Designing a minibinder against the MatP N-terminal domain

A lone tryptophan stands out in the mostly helical binding site of this bacterial MatP N-terminal domain-containing protein. All structures here are predicted, and every binding outcome is computed from them rather than measured.

Target sequence: MKVSNEDAQATAIYLLRAASRPAFWRDVPFDKKLEAVDSLNSIGRSPSELTEWINKYLTAEQINKLGTSIRQRRRRGYGVGKSITISDKAHRILKRLAEVDGCNLSEVIEKRLARAYKNTWDHK

Starting binder: MKYRDPDLEVINEVSPEVLEELLKELEKVQEDDYDQLAFAMRVGDNNYFVYFSLKDGKYIAELEED

Computed backbone of the complex, before any changes:
């Protein structure tokens, strides 16, 4: 597998989270997982180092799962949204509107609040 | 020995030397605001694989050794 510059941040985040789960290391010898996690924690977001790490330490099944996760994130857009905390009620409202509009939550905000947002600029 | 305080719980019984090193690593994890992390830790002649996770505002540490 080869990690592109565009995928590097998402790949690094995925691997750090996966490595924090004991099941990720099932059947890996103790010395090998020590080596792997030290390496992972030191390489940051380098596409070439991530590529080497993946090909050295992951099984074909794990590489396939990683690839699926990255494709799903790319499909949702790496123009990577800001995280916000909202109430349960706000989340339910957005979710329902997304279902009605046939789009994701960010698109609901962008489309349905567009006029209100434009009006803030017309204020001055 | 089992260690508990408001900010950290260590699931394993560990020596004071191991606990001291865990507390140093916790300070680094808190500075970076990680909610999950795994890392290797060496204390004396022993190697540990450590899982840190944040649960309800408190870090839980679980250690594995060879």
């Amino acid at each position: 597998m080869k990690v592109s510059n565009e995928d590097a941040q998402a790949t690094a985040i995925y691997l750090l989270r996966a490595a924090s789960r004991p099941a990720f290391w099932r059947d890996v010898p103790f010395d090998k997982k020590l080596e792997a996690v030290d390496s992972l924690n030191s390489i940051g977001r380098s596409p070439s180092e991530l590529t080497e790490w993946i090909n050295k330490y992951l099984t074909a099944e794990q590489i396939n799962k990683l690839g699926t996760s990255i494709r799903q994130r790319r499909r949702r857009g790496y123009g990577v949204g800001k995280s916000i905390t909202i109430s349960d009620k706000a989340h339910r409202i957005l979710k329902r509107l997304a279902e009605v509009d046939g789009c994701n939550l960010s698109e609901v905000i962008e489309k349905r609040l567009a006029r209100a947002y434009k009006n803030t600029w017309d204020h001055k | 020995m089992k260690y508990r305080d408001p900010d950290l719980e260590v699931i394993n019984e560990v020596s004071p030397e191991v606990l001291e090193e865990l507390l140093k690593e916790l300070e680094k994890v808190q500075e970076d605001d990680y909610d999950q992390l795994a890392f290797a830790m060496r204390v004396g002649d022993n190697n540990y694989f450590v899982y840190f996770s944040l649960k309800d505002g408190k870090y839980i540490a679980e250690l594995e050794e060879d």

At the start, the binder's third strand sets F49 against target W25, F30, K33, L34 and V37, and Y51 against target S20 and P22. Binder D35 and E64 form salt bridges with target R17 and K33, respectively.

Design 1. How does the D35E, Q36E, A38Y variant bind compared with the starting design? Result: It is predicted to bind far more weakly. Originally, loop residues D35 and Q36 engage target R17, while second-strand A38 makes a backbone hydrogen bond to target N41. The variant cannot be placed reliably. Tyrosine may crowd the strand, but the longer loop side chains could also be responsible.

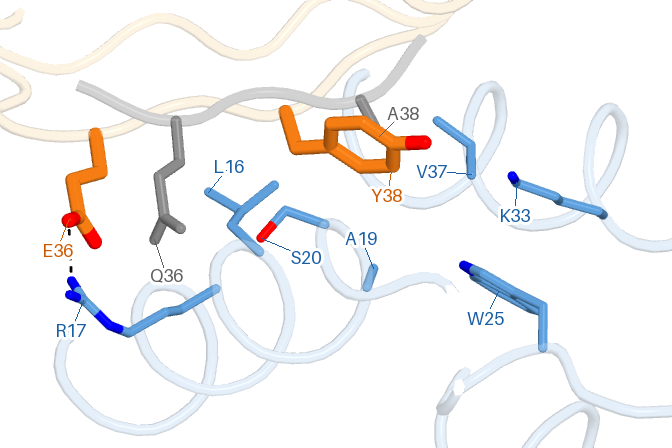
A38Y and Q36E, with old side chains gray, new ones orange and target residues, including R17, S20 and V37, blue. In every panel, a dashed line is a polar contact in that particular model; a bond that most other predictions lack is treated as absent in the text.

Design 2. What is the net effect of E62D on binding? Result: Essentially none is predicted. This fourth-strand position keeps its charge and has no lasting contact with the target either way. The starting design stays.

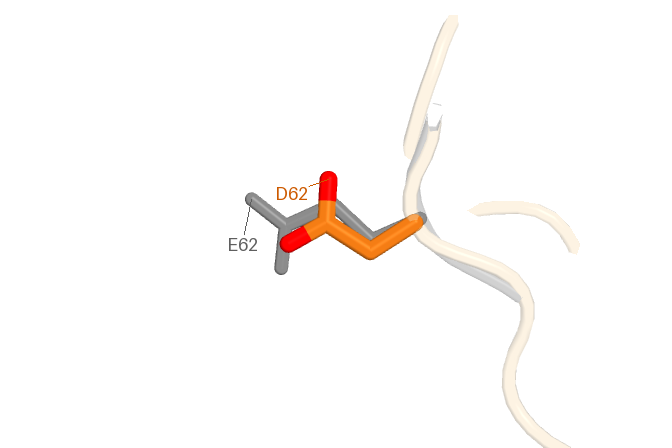
E62D, with no target residue near enough to show.

Design 3. Were the binder to carry D32R, Y34L and E62D, how would it fare? Result: Likely better than the starting design, by prediction. In the first helix, R32 brushes target L16 and N41, whereas D32 has no steady partner, and binder Q36 now rests against target S20. Positions 34 and 62 stay out of contact. Arginine's reach may help, though it is not tested alone. All three replacements carry forward.

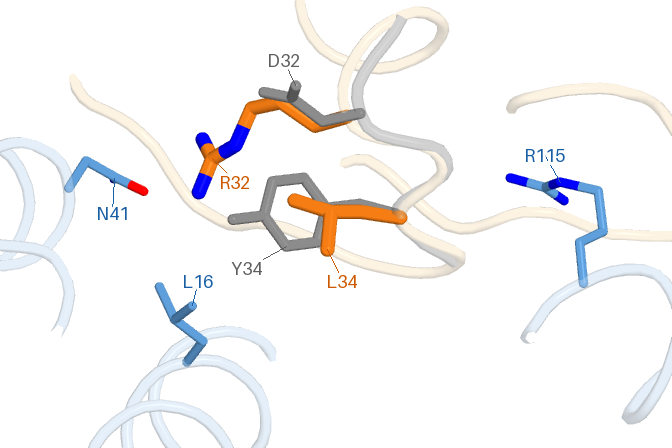
D32R and Y34L, with target L16, N41 and R115.

Design 4. How does the L34F, Y51S, L54D variant compare with the best design so far? Result: Its predicted binding is much weaker. No dependable complex emerges. Of the replaced residues, only Y51 contacts the target, and serine would cover little of target S20 and P22. A new charge at position 54 might also disturb the third strand.

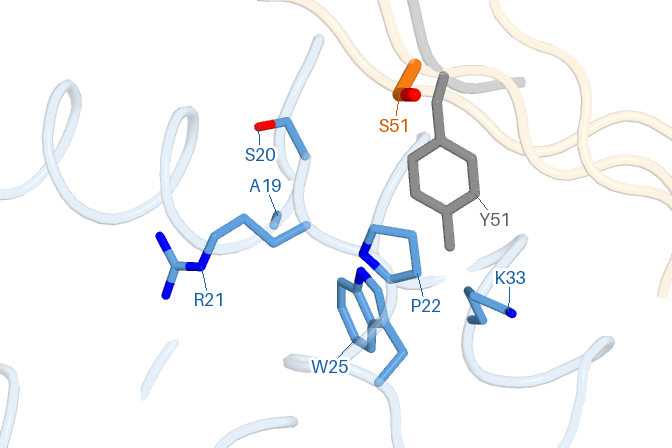
Y51S, with target S20, P22 and W25.

Design 5. What does L37A do to binding overall? Result: A net loss is predicted. The loop leucine grazes target L16, S20 and N41, while alanine no longer reaches S20. The binder shifts, separating its Q36 from target S20 and its N47 from target L34. New contacts, including a salt bridge from binder D35 to target K82, apparently do not compensate, suggesting that leucine helps seat the binder.

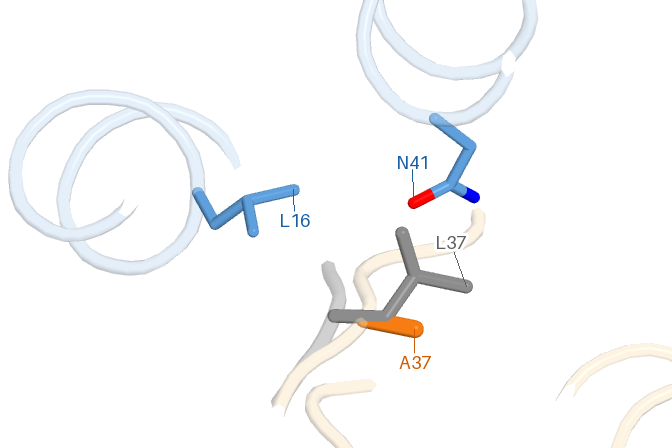
L37A, with target L16 and N41.

Design 6. How would a binder with D33W, F49W and E65W fare? Result: It is expected to do far worse than the best design so far. Beforehand, D33 has no steady partner, E65 skims target F30, and F49 fills the patch beside target W25. The variant's placement is uncertain. Tryptophan may be too large for that patch, though the replacements cannot be judged separately.

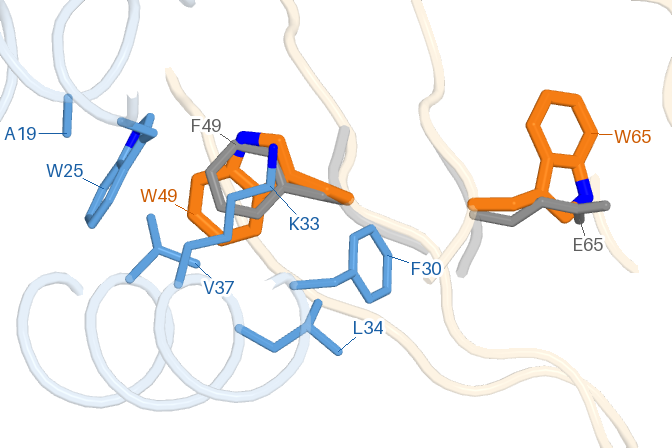
F49W and E65W, with target W25, F30 and L34.

Design 7. How does the A40V, F49Y, E65Y variant bind? Result: Much more weakly than the best design so far, as modelled. The binder docks differently. Position 40 moves from target L34 to F30, and position 65 from the edge of F30 to that of P22. Binder Y49 hydrogen-bonds to target K33 and trades F30, L34 and V37 for S20 and P22. Its hydroxyl may suit the nonpolar patch poorly.

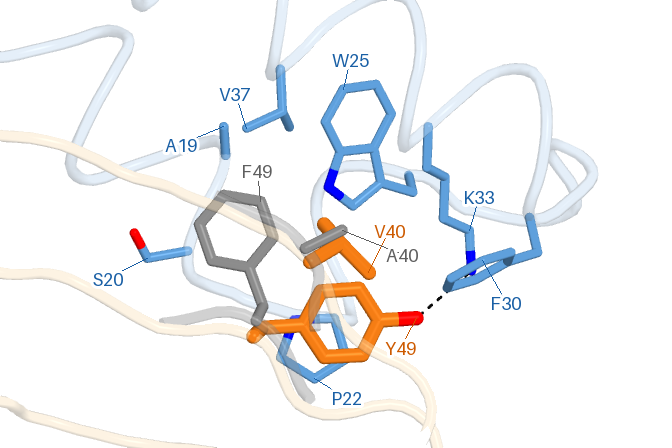
F49Y and A40V, with target P22, W25, F30 and K33.

Design 8. What is the net effect of L37M, A40L and N47E? Result: A large loss in predicted binding. Binder L37 starts in light contact, and A40 and N47 both lie against target L34. Afterward, no convincing arrangement appears. Leucine might crowd this spot, or glutamate might be repelled by nearby target acids.

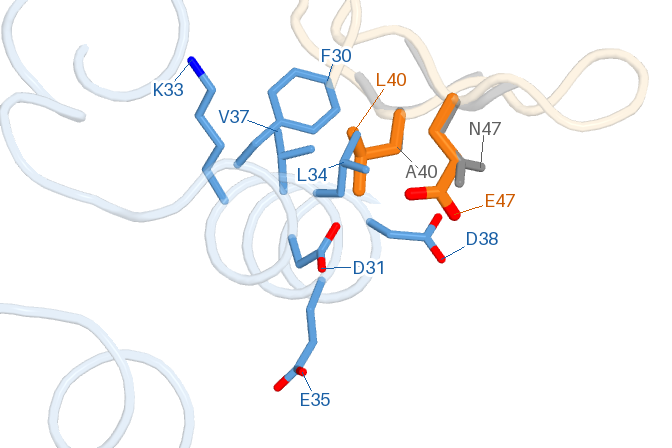
A40L and N47E, with target D31, L34, E35 and D38.

Design 9. Were the binder to carry A38L, A40I and E64H, how would it do? Result: Far worse than the best design so far, the prediction suggests. Binder L38 keeps the backbone bond to target N41, and both L38 and I40 touch more of the target than the alanines do. However, the binder sits differently, and H64 meets target P22 in place of the K33 salt bridge. More contact need not mean a better fit.

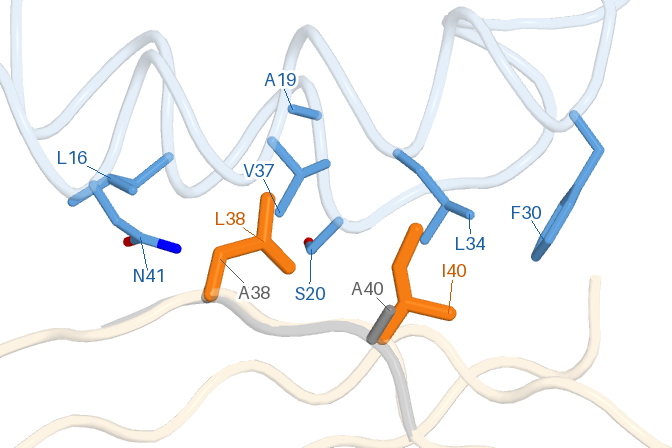
A38L and A40I, with target L34, V37 and N41.

Design 10. How does the R32L, A38K, Y51D variant compare with the best design so far? Result: Its computed binding is far weaker. With no trustworthy placement, its contacts are unknown. Charges replace the alanine bonded to target N41 and the ring covering target S20 and P22, and burying either could be costly. The lightly contacting R32 is also gone.

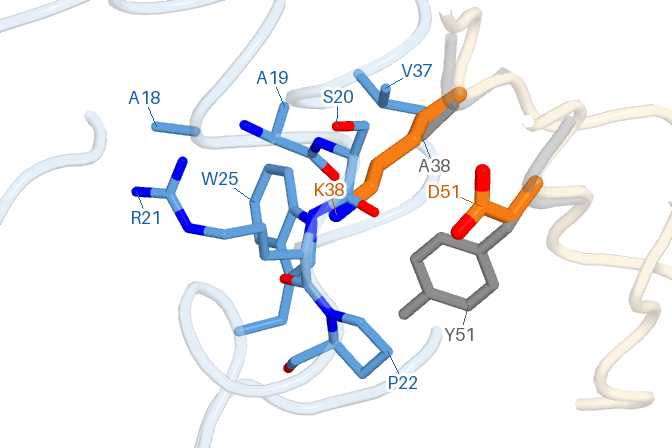
Y51D and A38K, with target S20, P22 and V37.

Design 11. What is the net effect of Y51L alone? Result: A large predicted loss. Tyrosine lies against target S20 and P22, while the leucine variant finds no reliable position. Aromatic rings often stack well on proline, so hydrophobicity alone seems insufficient here.

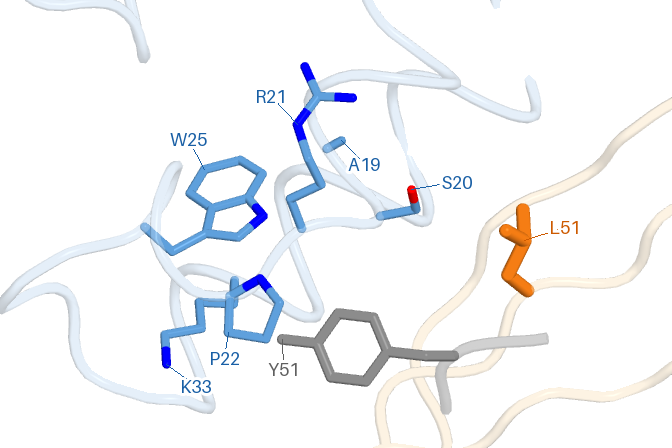
Y51L, with target S20, P22 and W25.

Design 12. How would the binder fare with L37R, A40T and E65H? Result: It is predicted to fall far below the best design so far. The original residues touch target L16, S20 and N41 (position 37), L34 (position 40) and F30 (position 65), but the variant's docking is unresolved. Added polarity beside the target's leucines is one possible cause.

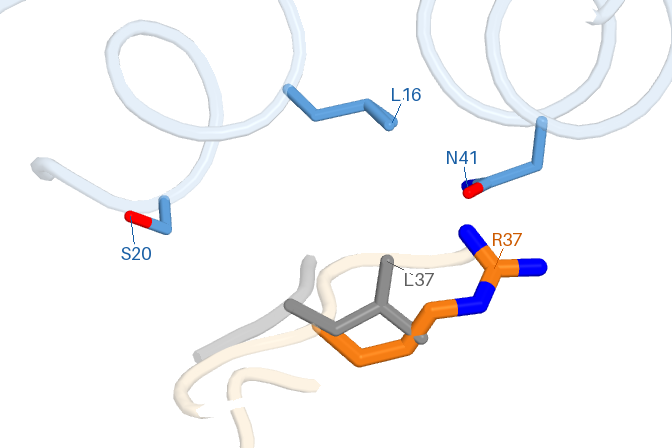
L37R, with target L16, S20 and N41.

Design 13. How does the Y51M variant bind? Result: Far more weakly than the best design so far, by prediction. Methionine still meets target S20 and P22. Binder Q36 loses its packing against S20, while binder A38 and E64 gain contacts. As with leucine, the likely lesson is that tyrosine's flat ring, or perhaps its hydroxyl, matters.

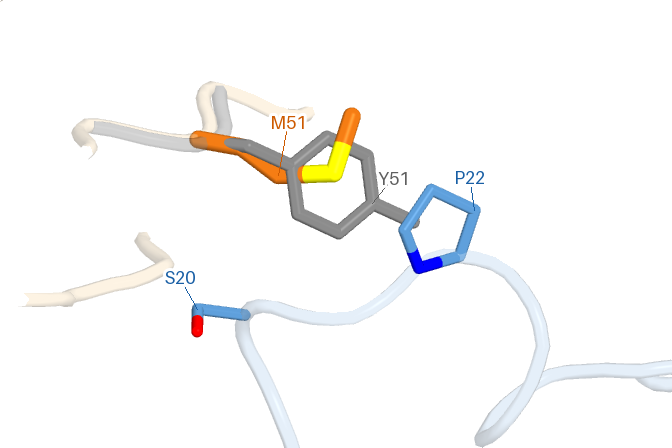
Y51M, with target S20 and P22.

Design 14. What do D33Y, Y48W and F49W do to binding overall? Result: A large loss is computed. Beforehand, D33 is out of contact and third-strand Y48 only grazes target F30 and L34, against which F49 sits firmly. The variant yields no credible complex. F49W again falls under suspicion, but is never tested alone.

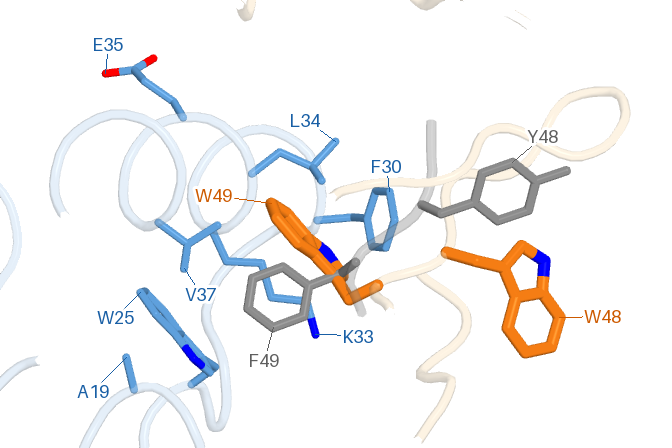
F49W and Y48W, with target W25, F30 and L34.

Design 15. Were the binder to carry L34P, Q36I and F49M, how would it fare? Result: Likely better than the best design so far, as modelled. M49 keeps phenylalanine's nonpolar partners but leaves target K33, and position 36 exchanges its hydrogen bond to target S20 for packing against N41. The binder shifts, its D33 and D35 form salt bridges with target R45, and D35 also meets target I13. P34, out of contact like the leucine, may stiffen the loop. No replacement can take sole credit, and all carry forward.

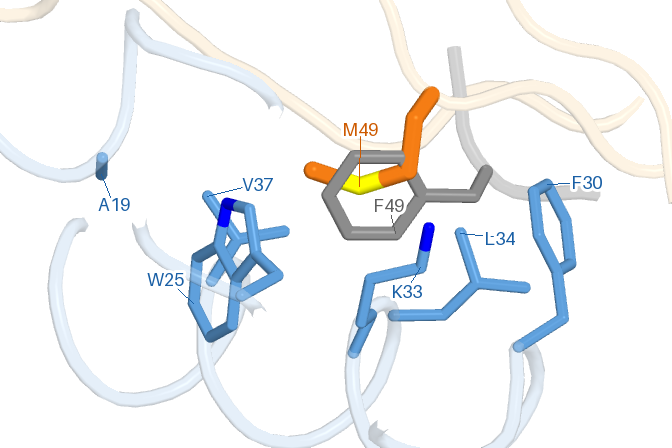
F49M, with target W25, F30, L34 and V37.

Design 16. How does the I11K variant compare with the best design so far? Result: It is predicted to bind more tightly. Neither side chain at this loop position steadily touches the target, and binder A38 loses contact with target A19, so the contacts do not explain the gain. I11K is kept.

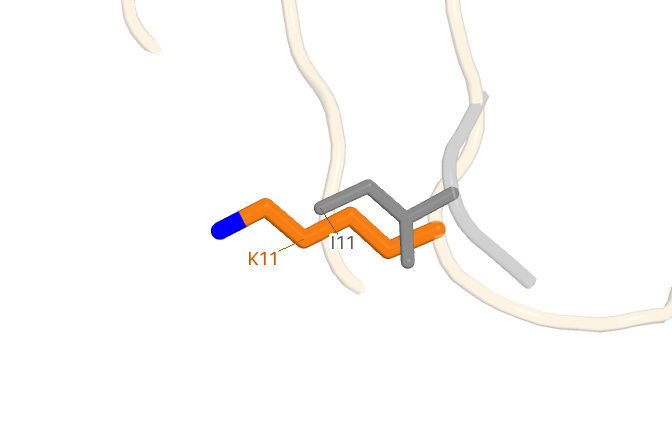
I11K, with no target residue near enough to show.

Design 16 is the best overall, with predicted binding far stronger than at the start. Relative to the starting binder, it carries I11K, D32R, Y34P, Q36I, F49M and E62D.

Final binder: MKYRDPDLEVKNEVSPEVLEELLKELEKVQERDPDILAFAMRVGDNNYMVYFSLKDGKYIADLEED

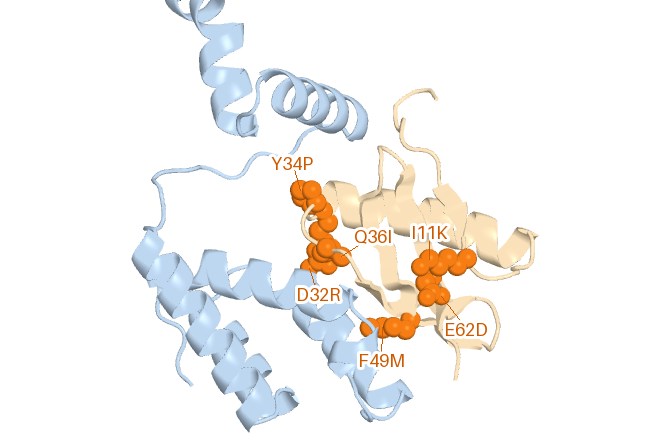
The final complex, with the target pale blue, the binder pale orange and the changed side chains as orange spheres.

What does this target want from a binder? The predictions favor tyrosine at position 51 against target S20, P22 and W25, and a nonpolar side chain, methionine or phenylalanine, at 49 against target W25, F30, L34 and V37. They favor keeping leucine at 37, small alanines at 38 and 40 beside target N41 and L34, and glutamate at 64 opposite target K33. In the best model, aspartates at 33 and 35 pair with target R45, while arginine at 32 and isoleucine at 36 meet target N41.

The predictions most clearly disfavor swapping the ring at 51 for an aliphatic chain, and also disfavor trimming 37 to alanine. Larger residues at 38 and 40, and tryptophan or tyrosine at 49, look best avoided too, though that evidence comes only from combined replacements.